User: The target is a DUF1579 domain-containing protein: MSADDVRDLSGAWHGIFNYPHSAPPTDFEATINDSAGALVGSITEVDPITGETLTATLDGGRTGTRVHFTKYYEADDENFDTVFYEGQVAEDGLEIHGRWNIPGAWSGSFIMIRAKGAEATIEAGIAQTVR

The starting antibody Fv, numbered sequentially along each chain, is: VH: QVQLVQSGAEVKKPGSSVKVSCKASGYTFYYNPIHWVRQAPGQGLEWIGYILFYGGYTEYNQKFKDKATITADESTNTAYMELSSLRSEDTAVYYCARPGNLSNYWGQGTLVTVSS VL: DIQMTQSPSTLSASVGDRVTITCSASSSISFLHWYQQKPGKAPKLLIYTASTLQSGVPARFSGSGSGTEFTLTISSLQPDDFATYYCHQSYETPYTFGQGTKVEVK

Co-folded model of the target and the binder:
């Protein structure tokens, strides 16, 4: 049986990352392909200042429950530094919790969640709300 | 090219205040905080706090919470740090910085000297 | 607060020497950086996230470590490398620096 299915991070994820101050968190959507712990994927988020969609790629690795990935914004703009993420996958494989960092600058927490596969598909019209 | 240019050196009497400016030129720093760091003569570096231009959000080292006030003016792309109730131990070089891995910028430093 | 302790405080060395500076954190951290500072100048980022060289930094600089113990190594000291070095954590506020290690001419 694929007990390793809960560690396979492939799929769609909804996430937030928190600032170390009182500003509201930023929501993001991620799509991850996990090939035996090698992670690649994409991220979209909304620029809180302009309201425009920001897109990024990610790459990283997973070893057991430890996960790390780097987010590269696609904009050719010095304001969008590379962001480093490190976290742990929860026992049920439905959550990743950890911290993001821009080196030397600041860091904060993040969480990523996904619905169970079959249940998420069945309830597509209800949305994959954070449970 | 991004540059952080700070206001010039200041000599102040105990009990007064000083406001140091840090003007950023180049592209806008809305998403990345501007930090303030001090270095007393012959001493190491101490983090004071930061401000995020968008929203004006700040964080302070608790040590400086009642000493420093960090503000920003988005229209001029300038951060400010005001030091109040100056004492001789506030004598230091004060740096502003925009850290980051893609780009890492520091101002030239502003010497604030507090003496009678 | 996470305290950062560097060793040694001062190091006398000659051009060509291998130089090693250590940094200990009072609790485990993920985001440790190294800065170089020369007299009268602002600090300059050398290494971020323990081991990644900043663009434009010579390959003789390297960093390693994780958790609470970190090391900066200069494999063959050059005249330009006489400076003060700081470790810095941006893992949690207040962000903190080590006390510095001055590398000076022997």
């Amino acid at each position: 049986m694929s007990a390793d299915d809960v560690r396979d991070l492939s799929g769609a994820w909804h996430g937030i990352f928190n600032y170390p101050h009182s500003a509201p968190p930023t929501d993001f959507e991620a799509t991850i392909n996990d090939s035996a712990g090698a992670l690649v994927g994409s991220i979209t988020e909304v620029d809180p200042i302009t309201g425009e969609t920001l897109t990024a790629t990610l790459d990283g690795g997973r070893t057991g429950t430890r996960v790390h990935f780097t987010k590269y914004y696609e904009a050719d703009d010095e304001n969008f530094d590379t962001v480093f993420y490190e976290g742990q996958v929860a026992e049920d494989g439905l959550e990743i919790h950890g911290r993001w960092n821009i080196p030397g600058a600041w860091s904060g927490s993040f969480i990523m969640i996904r619905a169970k596969g079959a249940e998420a598909t069945i309830e597509a019209g209800i949305a994959q709300t954070v449970r | 090219q991004v540059q952080l240019v700070q206001s010039g050196a200041e000599v102040k009497k105990p009990g007064s205040s000083v406001k140091v400016s840090c003007k950023a030129s180049g592209y806008t720093f809305y998403y990345n905080p501007i930090h303030w760091v001090r270095q007393a003569p012959g001493q190491g570096l101490e983090w004071i706090g930061y401000i995020l231009f968008y929203g004006g959000y700040t964080e302070y080292n608790q040590k400086f919470k009642d000493k420093a006030t960090i503000t920003a003016d988005e229209s001029t792309n300038t951060a400010y740090m005001e030091l109040s109730s100056l004492r001789s131990e506030d004598t230091a070089v004060y740096y502003c910085a925009r850290p980051g891995n893609l780009s890492n910028y520091w101002g030239q430093g502003t010497l604030v000297t507090v003496s009678s | 607060d996470i305290q950062m302790t560097q060793s040694p405080s001062t190091l006398s060395a000659s051009v060509g020497d291998r130089v090693t500076i250590t940094c200990s954190a009072s609790s485990s951290i993920s985001f440790l950086h190294w800065y170089q500072q020369k007299p009268g100048k602002a600090p300059k980022l050398l290494i971020y996230t323990a081991s990644t060289l900043q663009s434009g930094v010579p390959a003789r600089f390297s960093g390693s470590g994780s958790g609470t113990e970190f090391t900066l190594t200069i494999s063959s000291l050059q005249p330009d490398d006489f400076a003060t070095y700081y470790c810095h954590q941006s893992y949690e506020t207040p962000y903190t620096f080590g006390q510095g290690t001055k590398v000076e001419v022997k």

Advisor: All structures and binding effects here are inferred by computation, not measured.

User: Would you expect heavy-chain Phe29→Ser and Ser103→Val, with light-chain Tyr91→Glu, to help this binder engage the target?

Advisor: Yes, they are predicted to help, and this becomes the current lead. Heavy-chain Val103 rests against target Glu78, which serine only grazes, while heavy-chain position 29 has no lasting contact either way. Light-chain Glu91 gives up tyrosine's backbone hydrogen bonds to target Arg99 and Ser107, so the contacts explain the gain only partly.

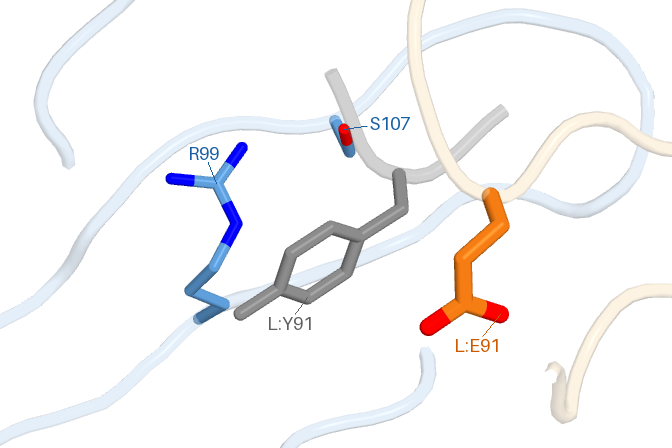
Light-chain Tyr91→Glu beside target Arg99 and Ser107, with the old side chain gray, the new one orange and target residues blue. Dashes in these pictures mark polar contacts in a single prediction; a bond that most other predictions lack is treated as absent in the text.

User: I'm worried heavy-chain Tyr105→Leu and light-chain Phe31→Val might wreck binding. Should I be?

Advisor: Yes, binding is predicted to worsen sharply, so both are dropped. Heavy-chain Leu105 cannot make tyrosine's hydrogen bond to target Glu78. Light-chain Phe31 lies against target Phe84, Asn101 and Pro103, whereas the smaller valine reaches only Asn101. Either loss could be responsible.

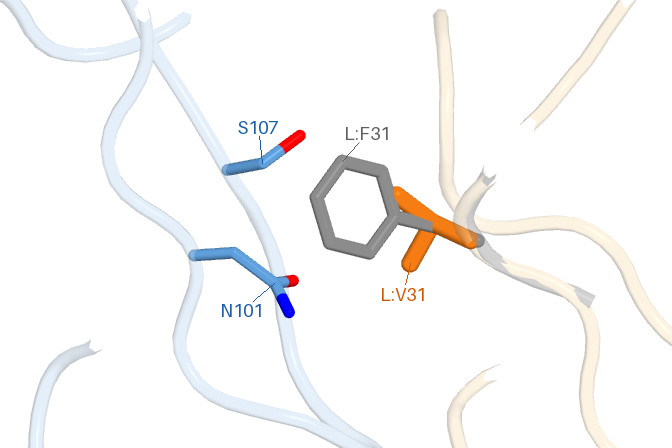
Light-chain Phe31→Val near target Asn101 and Ser107, with the old binder overlaid on the new pose.

User: Do heavy-chain Thr28→Asn, Tyr50→Phe and Tyr57→Ile make it bind better?

Advisor: No, predicted binding stays about the same, and the current lead stands. Heavy-chain position 28 still skims target Asn79. Heavy-chain Phe50 keeps the contact with target Trp106, suggesting the hydroxyl is dispensable, and heavy-chain Ile57 retains target Pro20 and His21 while adding Ala23.

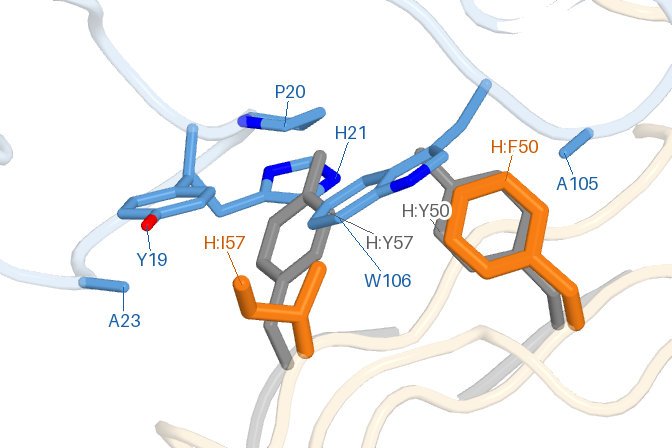
Heavy-chain Tyr57→Ile and Tyr50→Phe with target Pro20, His21, Ala23 and Trp106.

User: Relative to the current lead, would heavy-chain Leu102→Asn with light-chain Ser90→Asn and Glu91→Gln raise or lower binding?

Advisor: Raise it, by prediction, and all three carry forward. Light-chain Ser90 hydrogen-bonds to the backbone of target Gly104; asparagine instead bonds to target Asn101, the Ile102 backbone and, through its own backbone, Ser107. Light-chain Gln91 regains backbone bonds to target Arg99 and Ser107. Heavy-chain Asn102 keeps target Asp81 but loses Glu78. The richer light-chain network plausibly drives the gain, though no substitution is isolated.

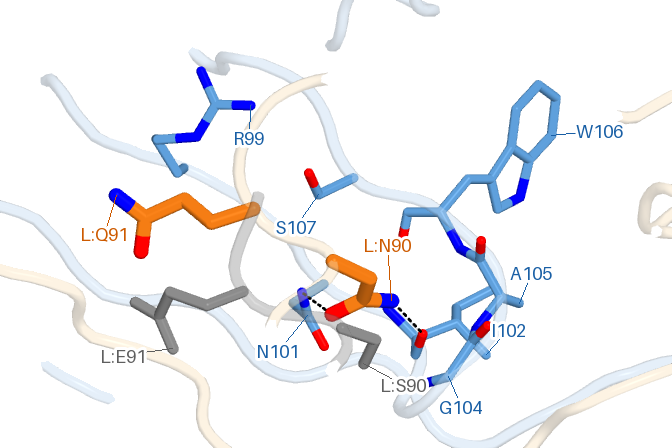
Light-chain Ser90→Asn and Glu91→Gln with target Arg99, Asn101, Ile102 and Ser107.

User: Do heavy-chain Tyr27→Phe, Leu52→Lys and Tyr105→Phe make this a weaker binder?

Advisor: No, modelled binding is essentially unchanged, and none is kept. Heavy-chain position 27 leaves target Asn79, and heavy-chain position 105 loses its faint touch on target Glu78. Heavy-chain Lys52 stays against target Trp106 and adds His21, so small gains and losses may cancel.

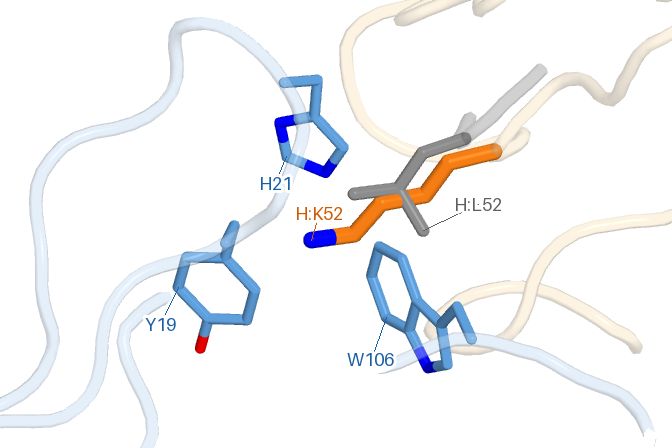
Heavy-chain Leu52→Lys with target Tyr19, His21 and Trp106.

User: Are heavy-chain Leu52→Pro and Pro99→Arg bad news for binding?

Advisor: No, the prediction is good news, and both join the current lead. Heavy-chain Pro99 sits against target Gly104 and Ala105. Arginine there forms a salt bridge with target Asp81, lies along Ile102 and Pro103, and hydrogen-bonds to the Pro103 backbone. Heavy-chain Arg98 loses its own bridge to that aspartate, so the added packing and hydrogen bond may matter more than charge. Heavy-chain Pro52 keeps leucine's contact with target Trp106 and could also contribute.

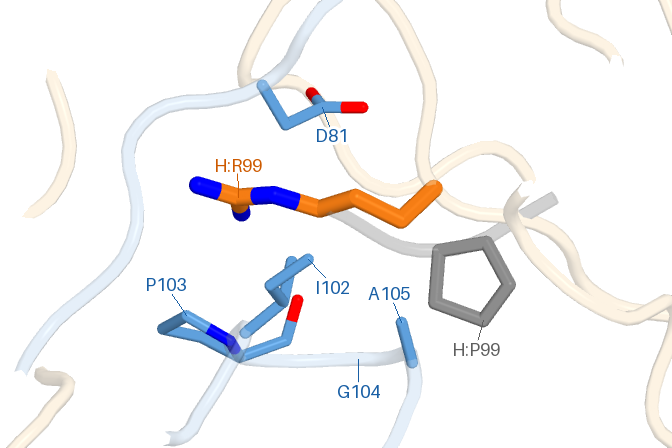
Heavy-chain Pro99→Arg with target Asp81, Ile102 and Pro103.

User: Would you expect heavy-chain Asn32→Ile and light-chain Phe31→Leu to help engagement?

Advisor: No, they are expected to hinder it greatly, and the current lead stays. Heavy-chain Ile32 touches target Ile102 but cannot supply asparagine's hydrogen bond to Asp81. Light-chain Phe31 spans target Phe84, Glu86, Arg99, Trp100 and Asn101, while leucine meets only the last. That patch seems to suit a broad, flat ring.

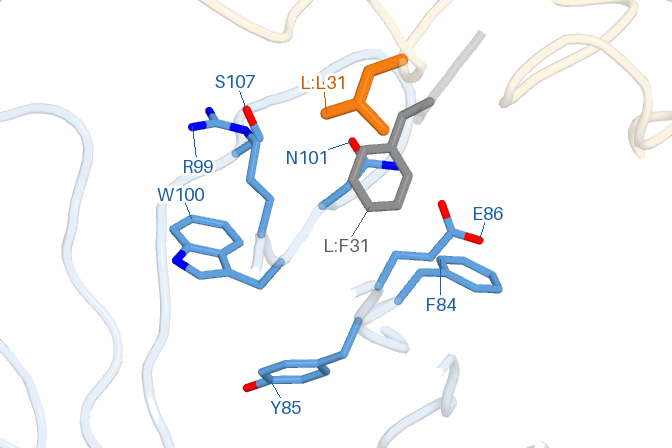
Light-chain Phe31→Leu with target Phe84, Glu86, Arg99, Trp100 and Asn101.

User: Should I worry that heavy-chain Gly100→Arg and light-chain His33→Ile might wreck binding?

Advisor: No, they seem to leave predicted binding alone, and neither is adopted. Heavy-chain Arg100 gains a salt bridge to target Glu78 that glycine cannot make, but heavy-chain Arg99 loses its bridge to target Asp81. Light-chain Ile33 stays against target Pro103 without histidine's hydrogen bond to Asn101. It looks like an even trade.

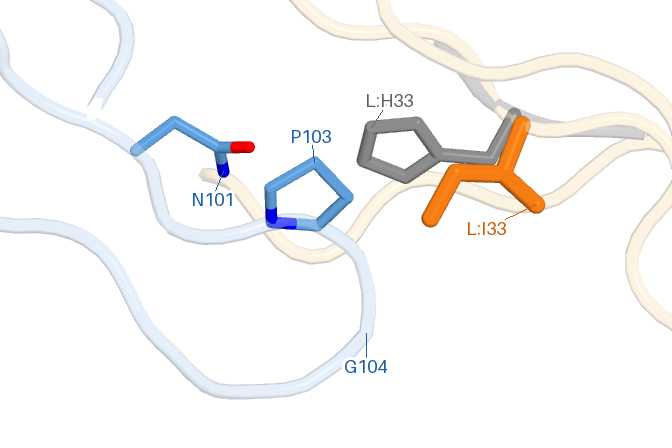
Light-chain His33→Ile with target Asn101, Pro103 and Gly104.

User: Does heavy-chain Pro33→Leu, with light-chain Ala50→Val and Gln91→Tyr, make it bind better?

Advisor: No, it is predicted to bind far worse, so this step is discarded. Heavy-chain Leu33 keeps target Trp106 but loses Ala105, and nearby heavy-chain Thr28 and Asn32 lose hydrogen bonds to target Asn79 and Asp81. Light-chain Tyr91 preserves glutamine's contacts, and light-chain position 50 has no stable contact either way. Proline may therefore be holding its loop in shape.

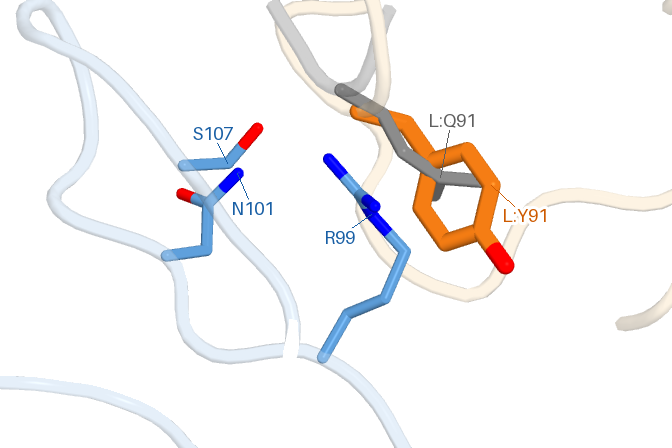
Light-chain Gln91→Tyr with target Arg99, Asn101 and Ser107.

User: Would heavy-chain Arg99→Leu and light-chain Asn90→Ser raise or lower binding relative to the current lead?

Advisor: Lower it, the prediction says, so neither stays. Heavy-chain Leu99 only brushes target Gly104 and Ala105, giving up arginine's hold on Asp81, Ile102 and Pro103, although heavy-chain Arg98 recovers the salt bridge. Light-chain Ser90 bonds to target Gly104 in place of Asn101, Ile102 and Ser107. Both replacements may lack the necessary reach.

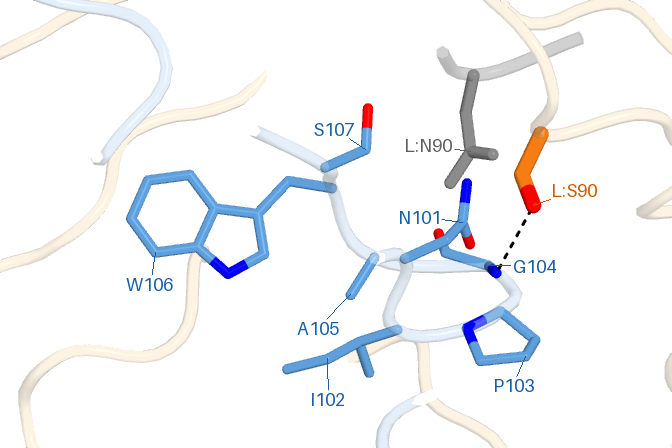
Light-chain Asn90→Ser with target Asn101, Ile102, Gly104 and Ser107.

User: Does heavy-chain Val103→Ser, with light-chain Asn90→Ser and Gln91→Glu, make this a weaker binder?

Advisor: Yes, it is computed to be much weaker, and the current lead holds. Light-chain Ser90 still bonds to target Asn101 and Ser107 but misses the Ile102 backbone. Light-chain Glu91 keeps its backbone bond to target Arg99 yet no longer rests against it, despite the opposite charges. Heavy-chain position 103 loses a glancing contact with target Asp81. These modest changes don't fully explain so large a drop.

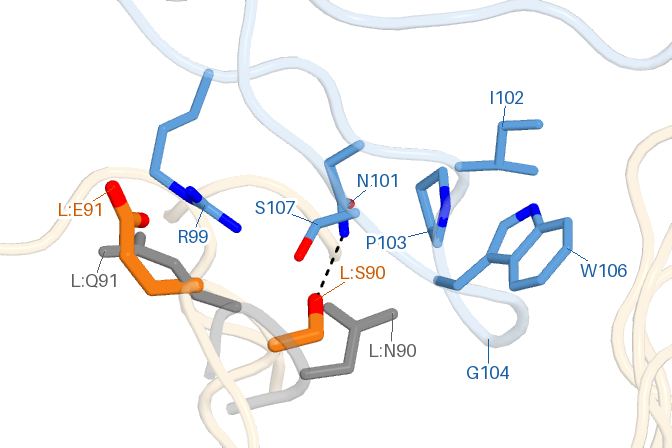
Light-chain Asn90→Ser and Gln91→Glu with target Arg99, Asn101, Ile102 and Ser107.

User: Are heavy-chain Thr28→His, Tyr31→Lys and Pro33→Phe bad news for binding?

Advisor: Yes, very bad news in the prediction, and all are dropped. Heavy-chain Tyr31 hydrogen-bonds to target Asp47 and nestles against Pro48, Ile49 and Phe80; lysine retains only Phe80, probably fitting this largely nonpolar patch poorly. Heavy-chain His28 loses the bond to target Asn79. Heavy-chain Phe33 keeps proline's partners, but neighboring Asn32 again loses its bond to target Asp81.

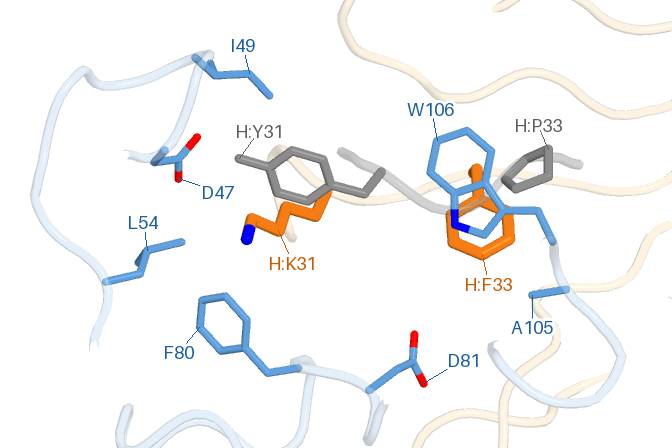
Heavy-chain Tyr31→Lys and Pro33→Phe with target Asp47, Ile49, Phe80, Ala105 and Trp106.

User: Would you expect heavy-chain Tyr54→His, with light-chain Ser30→Ile and Phe31→Ser, to help engagement?

Advisor: No, they are predicted to hinder it, so none carries forward. Heavy-chain His54 keeps target Ile49 but loses Tyr19 and Pro48. Light-chain Ile30 meets target Glu86 as serine does, while light-chain Ser31 merely grazes target Asn101 and Ser107. Lost aromatic coverage on both chains is the likely cost.

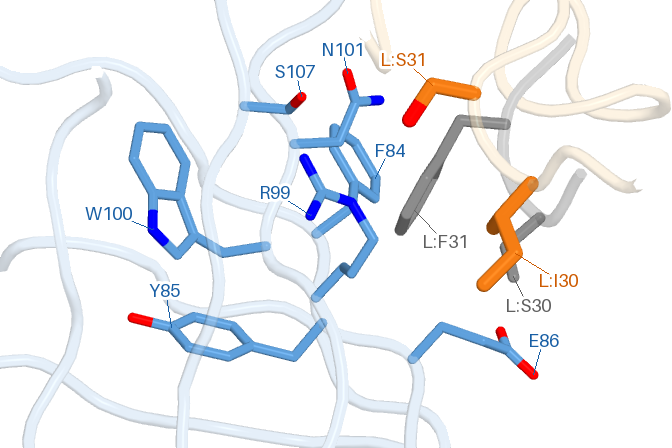
Light-chain Phe31→Ser and Ser30→Ile with target Phe84, Glu86, Asn101 and Ser107.

User: I'm worried about heavy-chain Tyr50→Trp, Tyr57→Trp and Asn101→Asp. Should I be?

Advisor: No, modelled binding is about the same, and the current lead remains. Heavy-chain Trp50 adds target Pro20 and His21 to its Trp106 contact, and heavy-chain Trp57 keeps target His21 and Ser22. Heavy-chain Asp101 loses a backbone hydrogen bond to target Asp81. Larger rings seem to fit, though acid beside acid could mask a benefit.

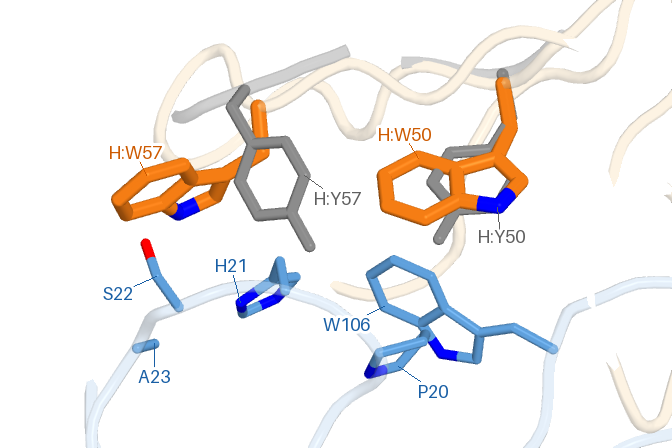
Heavy-chain Tyr57→Trp and Tyr50→Trp with target Pro20, His21, Ser22 and Trp106.

User: Do heavy-chain His35→Trp and light-chain Asn90→Leu make it bind better?

Advisor: No, predicted binding is worse, and both are set aside. Light-chain Leu90 leans on target Pro103 and Gly104 without any of asparagine's hydrogen bonds. Heavy-chain position 35 moves its hydrogen bond from the backbone of target Ala105 to that of Gly104. The whole binder also shifts, perhaps to accommodate the bulk, and heavy-chain Tyr31 loses its bond to target Asp47.

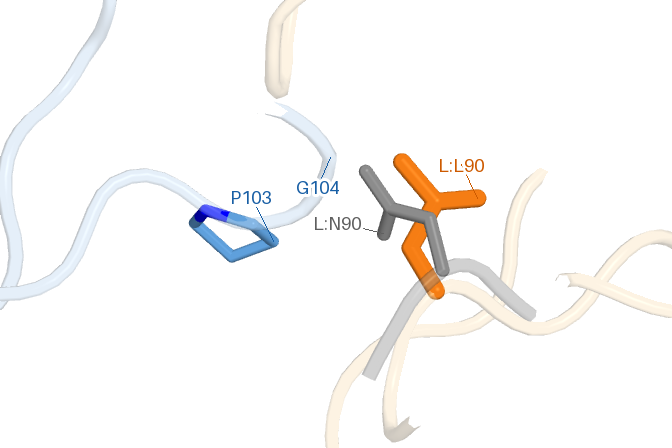
Light-chain Asn90→Leu near target Pro103 and Gly104, with the old binder overlaid on the new pose.

User: Which design comes out best overall?

Advisor: The one from the sixth step: VH: QVQLVQSGAEVKKPGSSVKVSCKASGYTSYYNPIHWVRQAPGQGLEWIGYIPFYGGYTEYNQKFKDKATITADESTNTAYMELSSLRSEDTAVYYCARRGNNVNYWGQGTLVTVSS VL: DIQMTQSPSTLSASVGDRVTITCSASSSISFLHWYQQKPGKAPKLLIYTASTLQSGVPARFSGSGSGTEFTLTISSLQPDDFATYYCHQNQETPYTFGQGTKVEVK

It carries heavy-chain Phe29→Ser, Leu52→Pro, Pro99→Arg, Leu102→Asn and Ser103→Val, plus light-chain Ser90→Asn and Tyr91→Gln. It is predicted to bind far better than the start, with a confidently modelled interface.

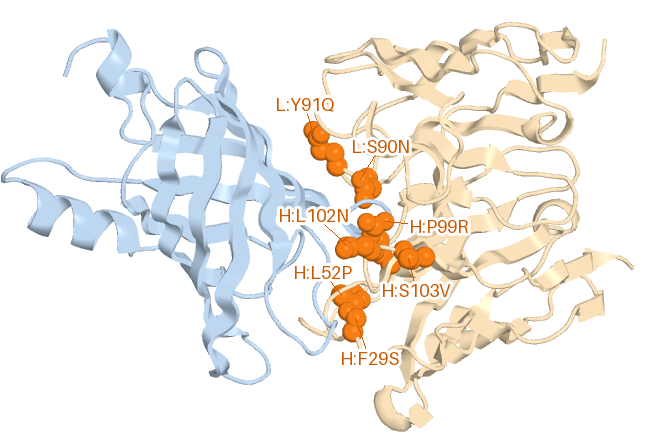
The final complex, with the target pale blue, the binder pale orange and side chains that differ from the start as orange spheres.

User: What does this target want from a binder?

Advisor: Every step combines substitutions, so individual preferences are inferences. The predictions favor side chains that reach and hydrogen-bond to the target's Asn101 to Ser107 stretch, especially arginine at heavy-chain 99 and asparagine at light-chain 90, with glutamine beside it at light-chain 91. They also favor polar partners for target Asp81, including heavy-chain Asn32, and aromatic rings on two patches: heavy-chain Tyr31 by target Asp47 and Phe80, and light-chain Phe31 across target Phe84 and Asn101.

Heavy-chain positions 50, 52 and 57 appear tolerant. The predictions argue against shrinking light-chain Phe31, putting lysine at heavy-chain 31, replacing heavy-chain Pro33 with something bulky, or exchanging light-chain Asn90 for serine or leucine.